Substitutions in a minibinder against an FMN reductase-like protein

The target was an NADPH-dependent FMN reductase-like domain-containing protein from unclassified Elusimicrobiota.

Target sequence: MREKEIIVVGISAGATSKSRSELLLNSLLDEFSQVNCKIKKIAIRDLKISFCDGFRGCEKTGTCKWKDDMQLIERKIIEADVVVVSSPIYFTSIPANLKAIIDRCQVYWARKNILKNFNLEPKKGLFISIAGRNPDFNHAETIIRAFFSVFNIKLAGKYYLPNTDTINENIFLESIKEVKNLIKEVLK

Starting 65-residue minibinder: QDPDEGDFTPEQLQKLFELVKDKKNLLQQLADIVKDRIEKSKDPEDIKAYKEILKQVEAQLAKLQ

This is the structural model for those sequences.
Amino acid sequence: MREKEIIVVGISAGATSKSRSELLLNSLLDEFSQVNCKIKKIAIRDLKISFCDGFRGCEKTGTCKWKDDMQLIERKIIEADVVVVSSPIYFTSIPANLKAIIDRCQVYWARKNILKNFNLEPKKGLFISIAGRNPDFNHAETIIRAFFSVFNIKLAGKYYLPNTDTINENIFLESIKEVKNLIKEVLK
Amino acid sequence: QDPDEGDFTPEQLQKLFELVKDKKNLLQQLADIVKDRIEKSKDPEDIKAYKEILKQVEAQLAKLQ
Repeated sequence: MREKEIIVVGISAGATSKSRSELLLNSLLDEFSQVNCKIKKIAIRDLKISFCDGFRGCEKTGTCKWKDDMQLIERKIIEADVVVVSSPIYFTSIPANLKAIIDRCQVYWARKNILKNFNLEPKKGLFISIAGRNPDFNHAETIIRAFFSVFNIKLAGKYYLPNTDTINENIFLESIKEVKNLIKEVLK
Repeated sequence: QDPDEGDFTPEQLQKLFELVKDKKNLLQQLADIVKDRIEKSKDPEDIKAYKEILKQVEAQLAKLQ
């Protein structure tokens, strides 16, 4: 029996294509590609996503009234065996654009927990984050775990780089190599 | 300062190029970073060095096409 190809989806919350957190994501995605995983990538900055309006009609219908790029995110996550999120820390937590996507996951939470018609196979997740200072990364991590839980994704590994306002950029260059080790947390 | 952007020297960008030169997506990001450094730098010697790195990045991208 032929083994199924592993699909890895990378999600970048970097504000620009110059994003160091996205460099870390792309380094890890390349490592997955070297072992014949299929790579898909989403840069959130390229998406059009309406904010959740709190109406909660999705809890009855299992559908969101907004028809936008959330459909692309949904499709790619459902297809994936591994989901990798990479994000800077802005004001203690994840950036607003990523939080807007996570707020929109109310429909999937409702499908899973109220309507009980959203039952995905287990997936593995990775979280990469960088911060200018030395925050408690657990604030962002808690939000990411909640997001992952909606899609039956277990956080299997994490890579955090603090103090990027003051470190030598050579330390960041080493983190490009170090982040590749996360592949071991999801491939056995 | 944005934690997600770096002030790379020409030497550091040359090192980054060597780390990523056979990886198309990483090279595309590097090109954008080098262009940004050219735009923002005020040191003529640094600008010259960044432009040389950009030439290398673009040549390598063309090779991988």

The target's site comprised a loop and helix spanning Ser17 to Asp30, a helical surface from Glu169 to Lys177, and a patch around Pro88, Tyr90 and Ile130. The binder met it with an N-terminal loop and two helices. All structures and binding effects were predicted by computer, not measured. Each variant was made from, and compared with, the best design so far, called the parent.

The first variant changed binder Gln29 to His and Ile33 to Asp, both in helix 2. Gln29 had hydrogen-bonded to target Asn26 and the backbone of Ser17 and Ser19, while Ile33 lay against target Lys18 and Leu23. Predicted affinity decreased sharply, and no reliable binding geometry emerged. Disrupted hydrogen bonds or a charge beside leucine could have been responsible.

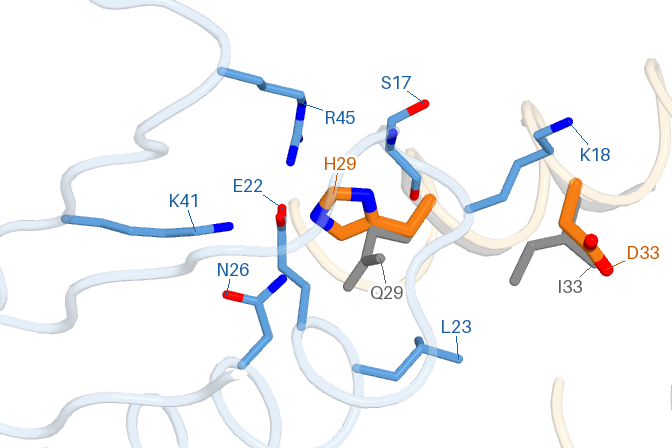
Gln29 to His and Ile33 to Asp, overlaid on the parent's pose, with old side chains gray, new ones orange and target residues, including Ser17, Lys18, Leu23 and Asn26, blue. Dashes in these pictures mark polar contacts in a single prediction; the text counts only contacts that most of the models share.

Phe8, a binder loop residue resting on target Glu169 and Phe172, was changed to Asn. This brought a large decrease in predicted affinity and left the binder's placement uncertain. A small polar amide probably could not replace the ring's hydrophobic contact.

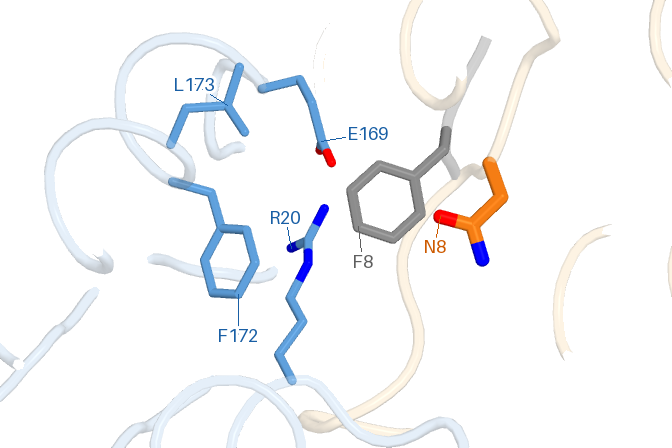
Phe8 to Asn, beside target Glu169, Phe172 and Leu173.

Another variant combined Phe8 to Lys, at the same patch, with Leu16 to Val in helix 1, where the leucine had touched target Leu173. Predicted affinity fell steeply, with no trustworthy model of the complex. Both substitutions plausibly weakened nonpolar packing, though their effects could not be separated.

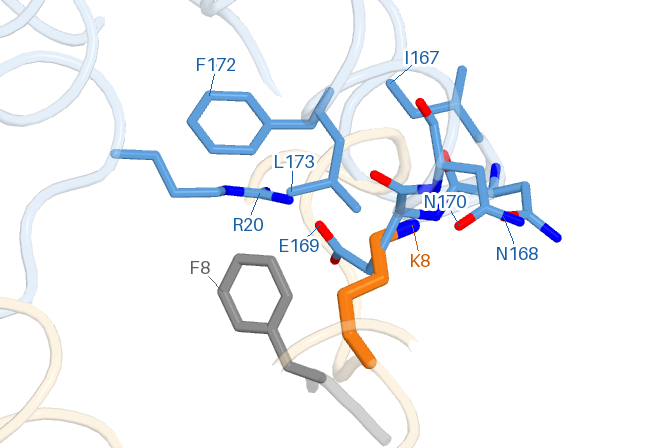
Phe8 to Lys, overlaid on the parent's pose near target Glu169, Phe172 and Leu173.

Phe8 to His was paired with Lys40 to Asp in helix 2, replacing the ring beside target Phe172 and a positive charge near target Lys18. The decrease in predicted affinity was large, and the new contacts could not be established. Any relief of charge repulsion may have been outweighed by histidine's polarity.

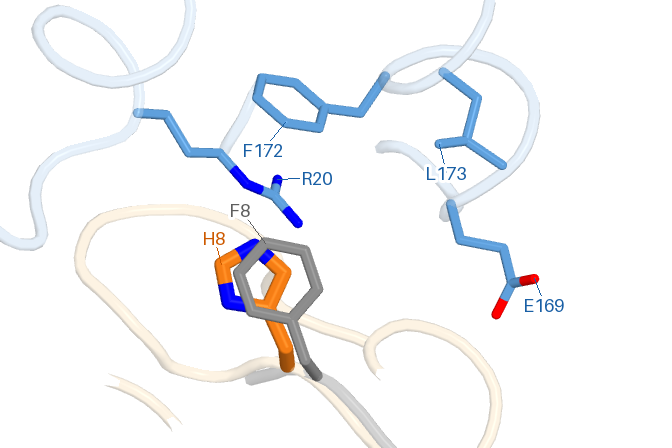
Phe8 to His, with target Glu169, Phe172 and Leu173.

Next came Asp4 to Asn and Lys23 to Leu, both in binder loops. Asp4 had hydrogen-bonded to target Ser19, Ser21 and the Arg20 backbone, and Lys23 had formed a salt bridge with target Asp30. Predicted affinity decreased greatly, leaving no dependable pose. A carboxylate suits the exposed backbone amides at the start of a helix, so neutralizing Asp4 may have been costly, as may losing the salt bridge.

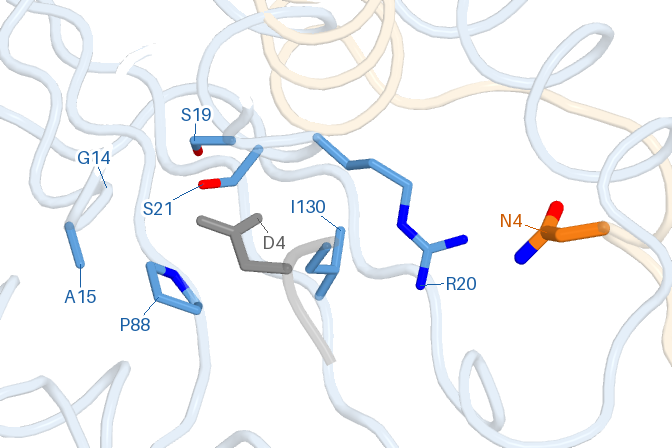
Asp4 to Asn, overlaid on the parent's pose near target Ser19, Arg20 and Ser21.

In binder helix 2, Leu26, which sat against target Asn26 and Ser27, was changed to Phe. Predicted affinity dropped sharply, and the binder could not be placed with confidence. The rigid ring was perhaps too bulky for this spot.

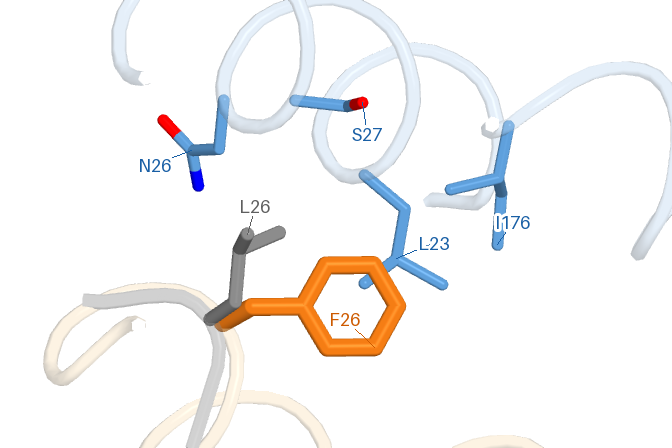
Leu26 to Phe, overlaid on the parent's pose near target Leu23, Asn26 and Ser27.

On the same helix, Gln29 to Glu accompanied Asp36 to His. Gln29 had bonded to the target's backbone, and Asp36 had made a salt bridge with target Lys18. A large decrease in predicted affinity followed, without a reliable pose. Glutamate lacks glutamine's hydrogen-bond donor and histidine lacks aspartate's negative charge, so either could have contributed.

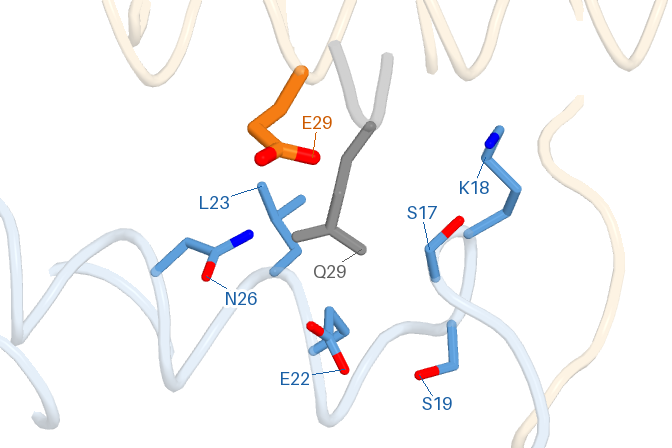
Gln29 to Glu, among target Ser17, Ser19, Glu22 and Asn26.

Asp36 to Glu altered only that partner of target Lys18. Predicted affinity decreased steeply, and the bound arrangement was unresolved. Since the charge was retained, side-chain length may have mattered, but the contacts did not explain so large a loss.

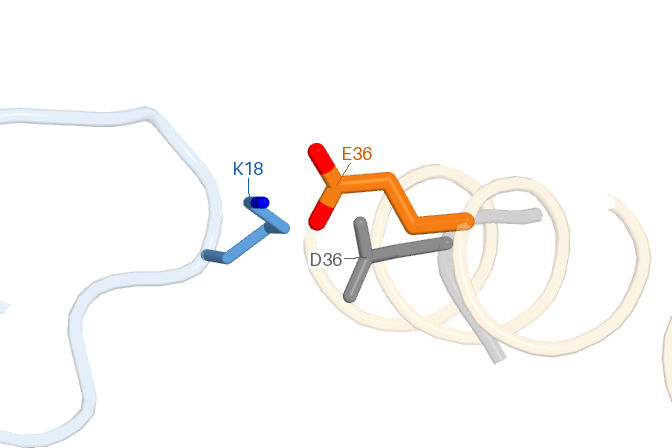
Asp36 to Glu, overlaid on the parent's pose beside target Lys18.

Binder Gly6, a loop residue that only grazed target Arg20 and Glu169, was changed to Glu. Predicted affinity decreased. The glutamate made little contact, while binder Glu5 lost its salt bridge to target Lys18 and binder Asp32 its hydrogen bond to target Ser17. Another acid may have unsettled this already acidic loop.

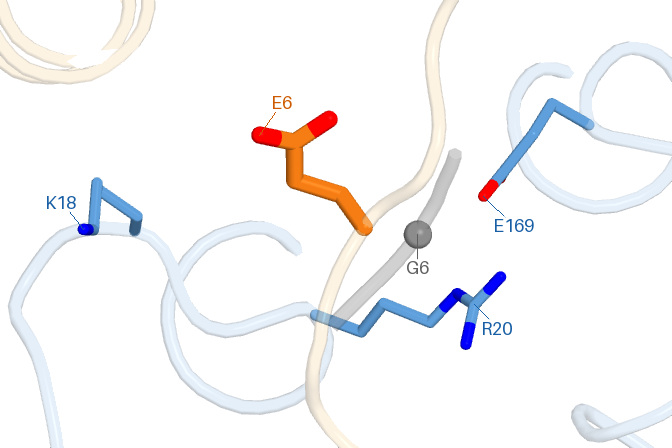
Gly6 to Glu, near target Lys18, Arg20 and Glu169.

Glu5 to Asn and Asp36 to Leu replaced the binder's loop and helix acids that paired with target Lys18. There was a large decrease in predicted affinity, and no credible pose. Leaving the lysine without its charge partners was a likely cause.

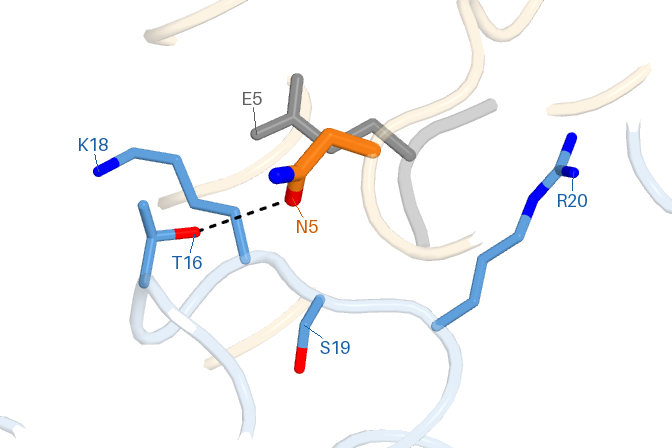
Glu5 to Asn, near target Lys18, Ser19 and Arg20.

Asp7 to Asn in the binder's loop came with Asn25 to Thr in helix 2. Asp7 had only brushed target Glu169, and Asn25 had no consistent target contact. Predicted affinity increased greatly, and this variant became the parent. Asn7 made a backbone hydrogen bond to Glu169, while Thr25 lightly touched target Asn26 and Lys41. Less repulsion near Glu169 may have helped, although neither substitution was tested alone.

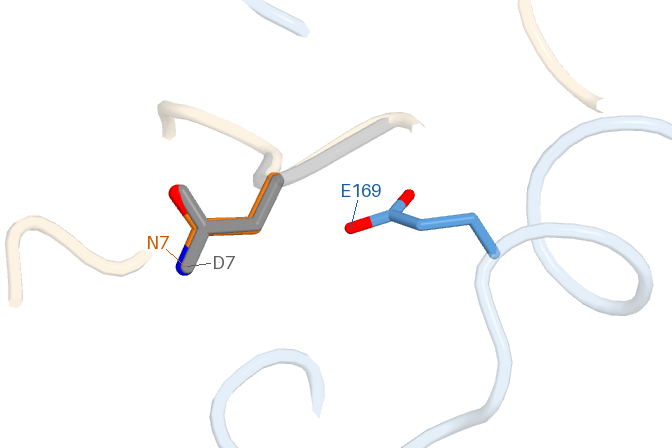
Asp7 to Asn, beside target Glu169.

Leu19 to Val shortened a helix 1 side chain that had leaned on target Leu173 and Lys177. The result was a decrease in predicted affinity. Valine made only a glancing contact with target Ile176, suggesting that it lacked the necessary reach.

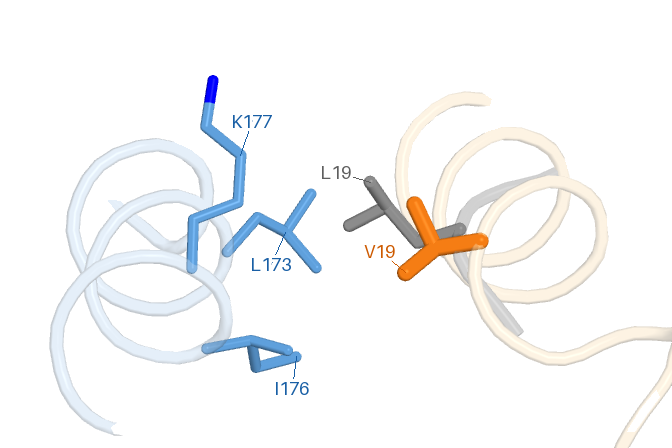
Leu19 to Val, facing target Leu173, Ile176 and Lys177.

Gly6 to Pro revisited the loop position that skimmed target Arg20 and Glu169. Predicted affinity increased, and the proline was carried forward. It nestled against target Ser19 and Arg20, and binder Phe8 gained contact with target Leu23 and Leu173 while leaving Arg20. Binder Asp4 lost its hydrogen bond to Ser19. Proline probably stiffened the loop and added packing without glutamate's charge.

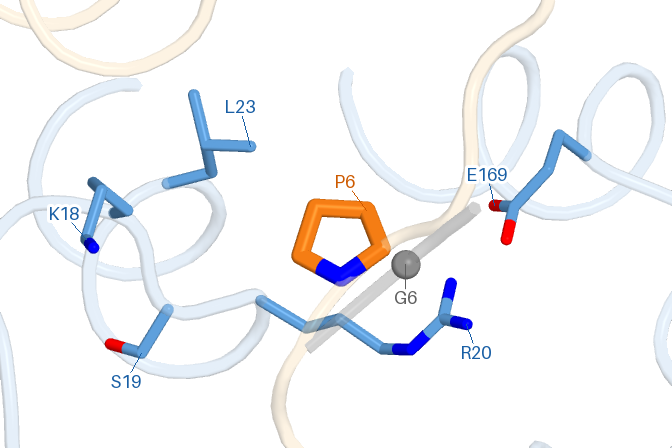
Gly6 to Pro, near target Ser19, Arg20 and Glu169.

Glu5 to Ser was then combined with Leu19 to Trp. In this parent, Glu5 made a backbone hydrogen bond to target Arg20, and Leu19 touched target Ile176 and Lys177. Predicted affinity went down. Ser5 scarcely reached the target, Trp19 lay on Leu173 and Lys177, and binder Lys15 lost its contacts with target Asn170 and Leu173. A looser loop or crowding by tryptophan could account for the loss.

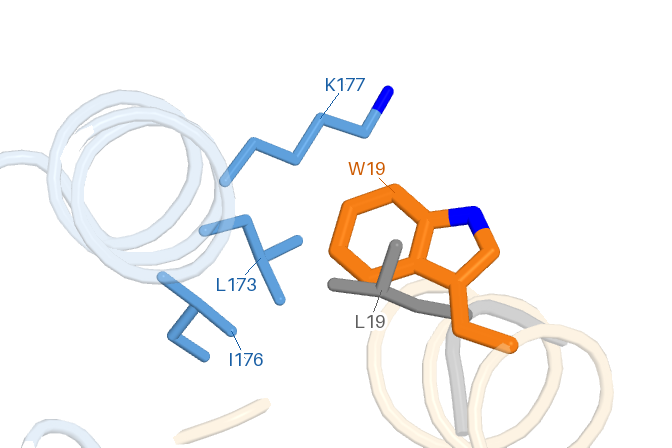
Leu19 to Trp, facing target Leu173, Ile176 and Lys177.

Binder Leu16, in contact with target Leu173, was changed to Met. Predicted affinity was essentially unchanged, so the parent was kept. Methionine retained that contact and reached target Leu23, which binder Phe8 no longer touched. One hydrophobic contact seemed to have been traded for another.

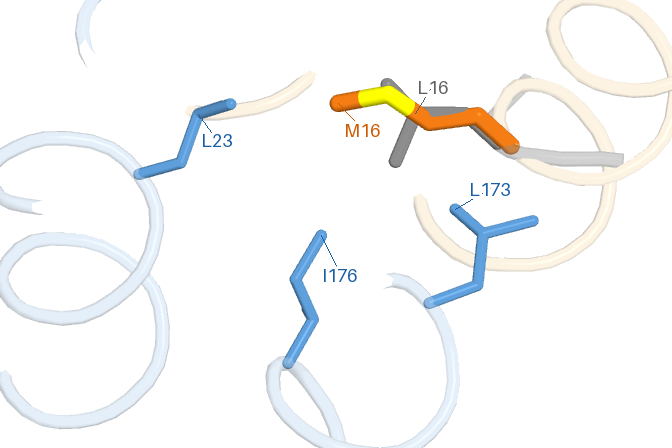
Leu16 to Met, with target Leu23, Leu173 and Ile176.

Leu16 to Asn and Asp32 to Tyr replaced the same leucine and a helix 2 residue hydrogen-bonded to target Ser17. Predicted affinity decreased sharply, with no convincing bound model. Either a polar group against target Leu173 or a bulky ring beside Ser17 might have been to blame.

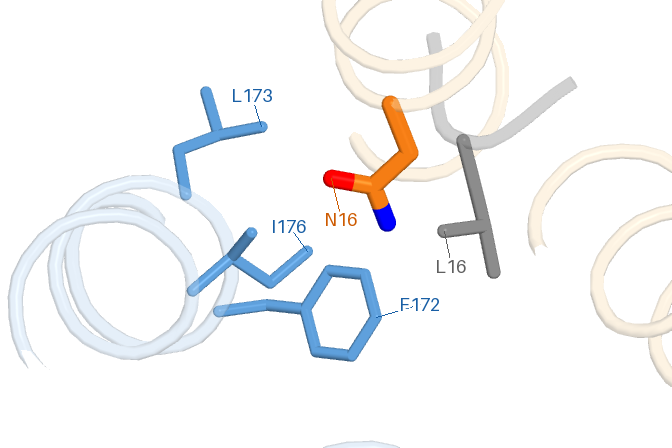
Leu16 to Asn, near target Phe172, Leu173 and Ile176.

Phe8 to Leu was paired with Lys23 to Ser. Phe8 had touched target Leu23, Glu169, Phe172 and Leu173, and Lys23 had its salt bridge to target Asp30. An increase in predicted affinity made this variant the parent. Leu8 rested on Glu169 and Leu173, Ser23 hydrogen-bonded to Asp30, and binder Pro6 now reached Phe172. Position 8 apparently needed hydrophobicity more than aromaticity, though the gain could not be assigned to either substitution.

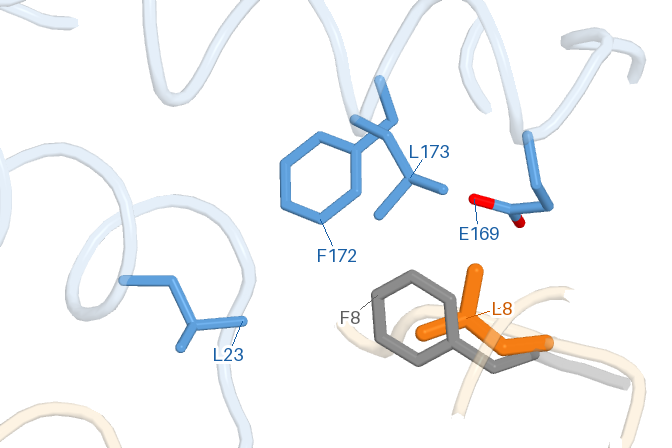
Phe8 to Leu, among target Leu23, Glu169, Phe172 and Leu173.

That variant was the best overall, carrying Gly6 to Pro, Asp7 to Asn, Phe8 to Leu, Lys23 to Ser and Asn25 to Thr. Its interface was modelled with confidence, and its predicted affinity was far above the starting design's.

Final sequence: QDPDEPNLTPEQLQKLFELVKDSKTLLQQLADIVKDRIEKSKDPEDIKAYKEILKQVEAQLAKLQ

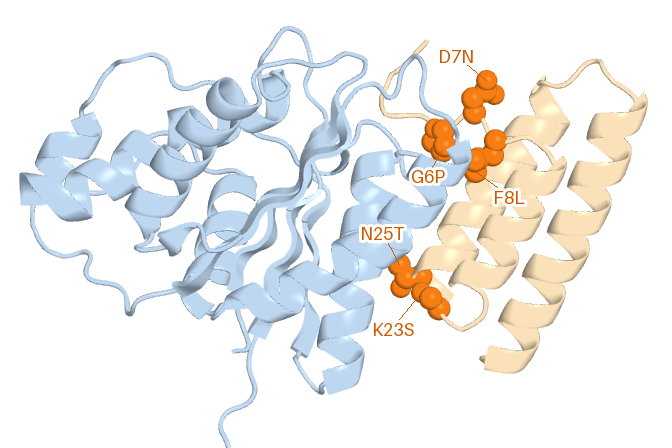
The final complex, with the target pale blue, the binder pale orange and side chains that differ from the start as orange spheres.

The predictions favored a binder loop with Asp4 against target Ser19 to Ser21, Glu5 near target Lys18, and proline rather than an acid at position 6. Neutral Asn7 was favored together with Thr25. Facing the target helix around Leu173, binder positions 8, 16 and 19 did best with hydrophobic side chains. Leucine suited all three, and methionine was tolerated at 16.

Further along the binder, the predictions favored a polar partner for target Asp30 at position 23, and retaining Leu26, the hydrogen-bonding Gln29 and Asp32, nonpolar Ile33, and the short acid Asp36 beside target Lys18. Evidence for positions 4, 5, 23, 29, 32 and 33 came only from paired substitutions. The clearest things to avoid, by predicted affinity, were a polar residue at 8, a shorter side chain at 19, a bulky ring at 26 and even a slightly longer acid at 36.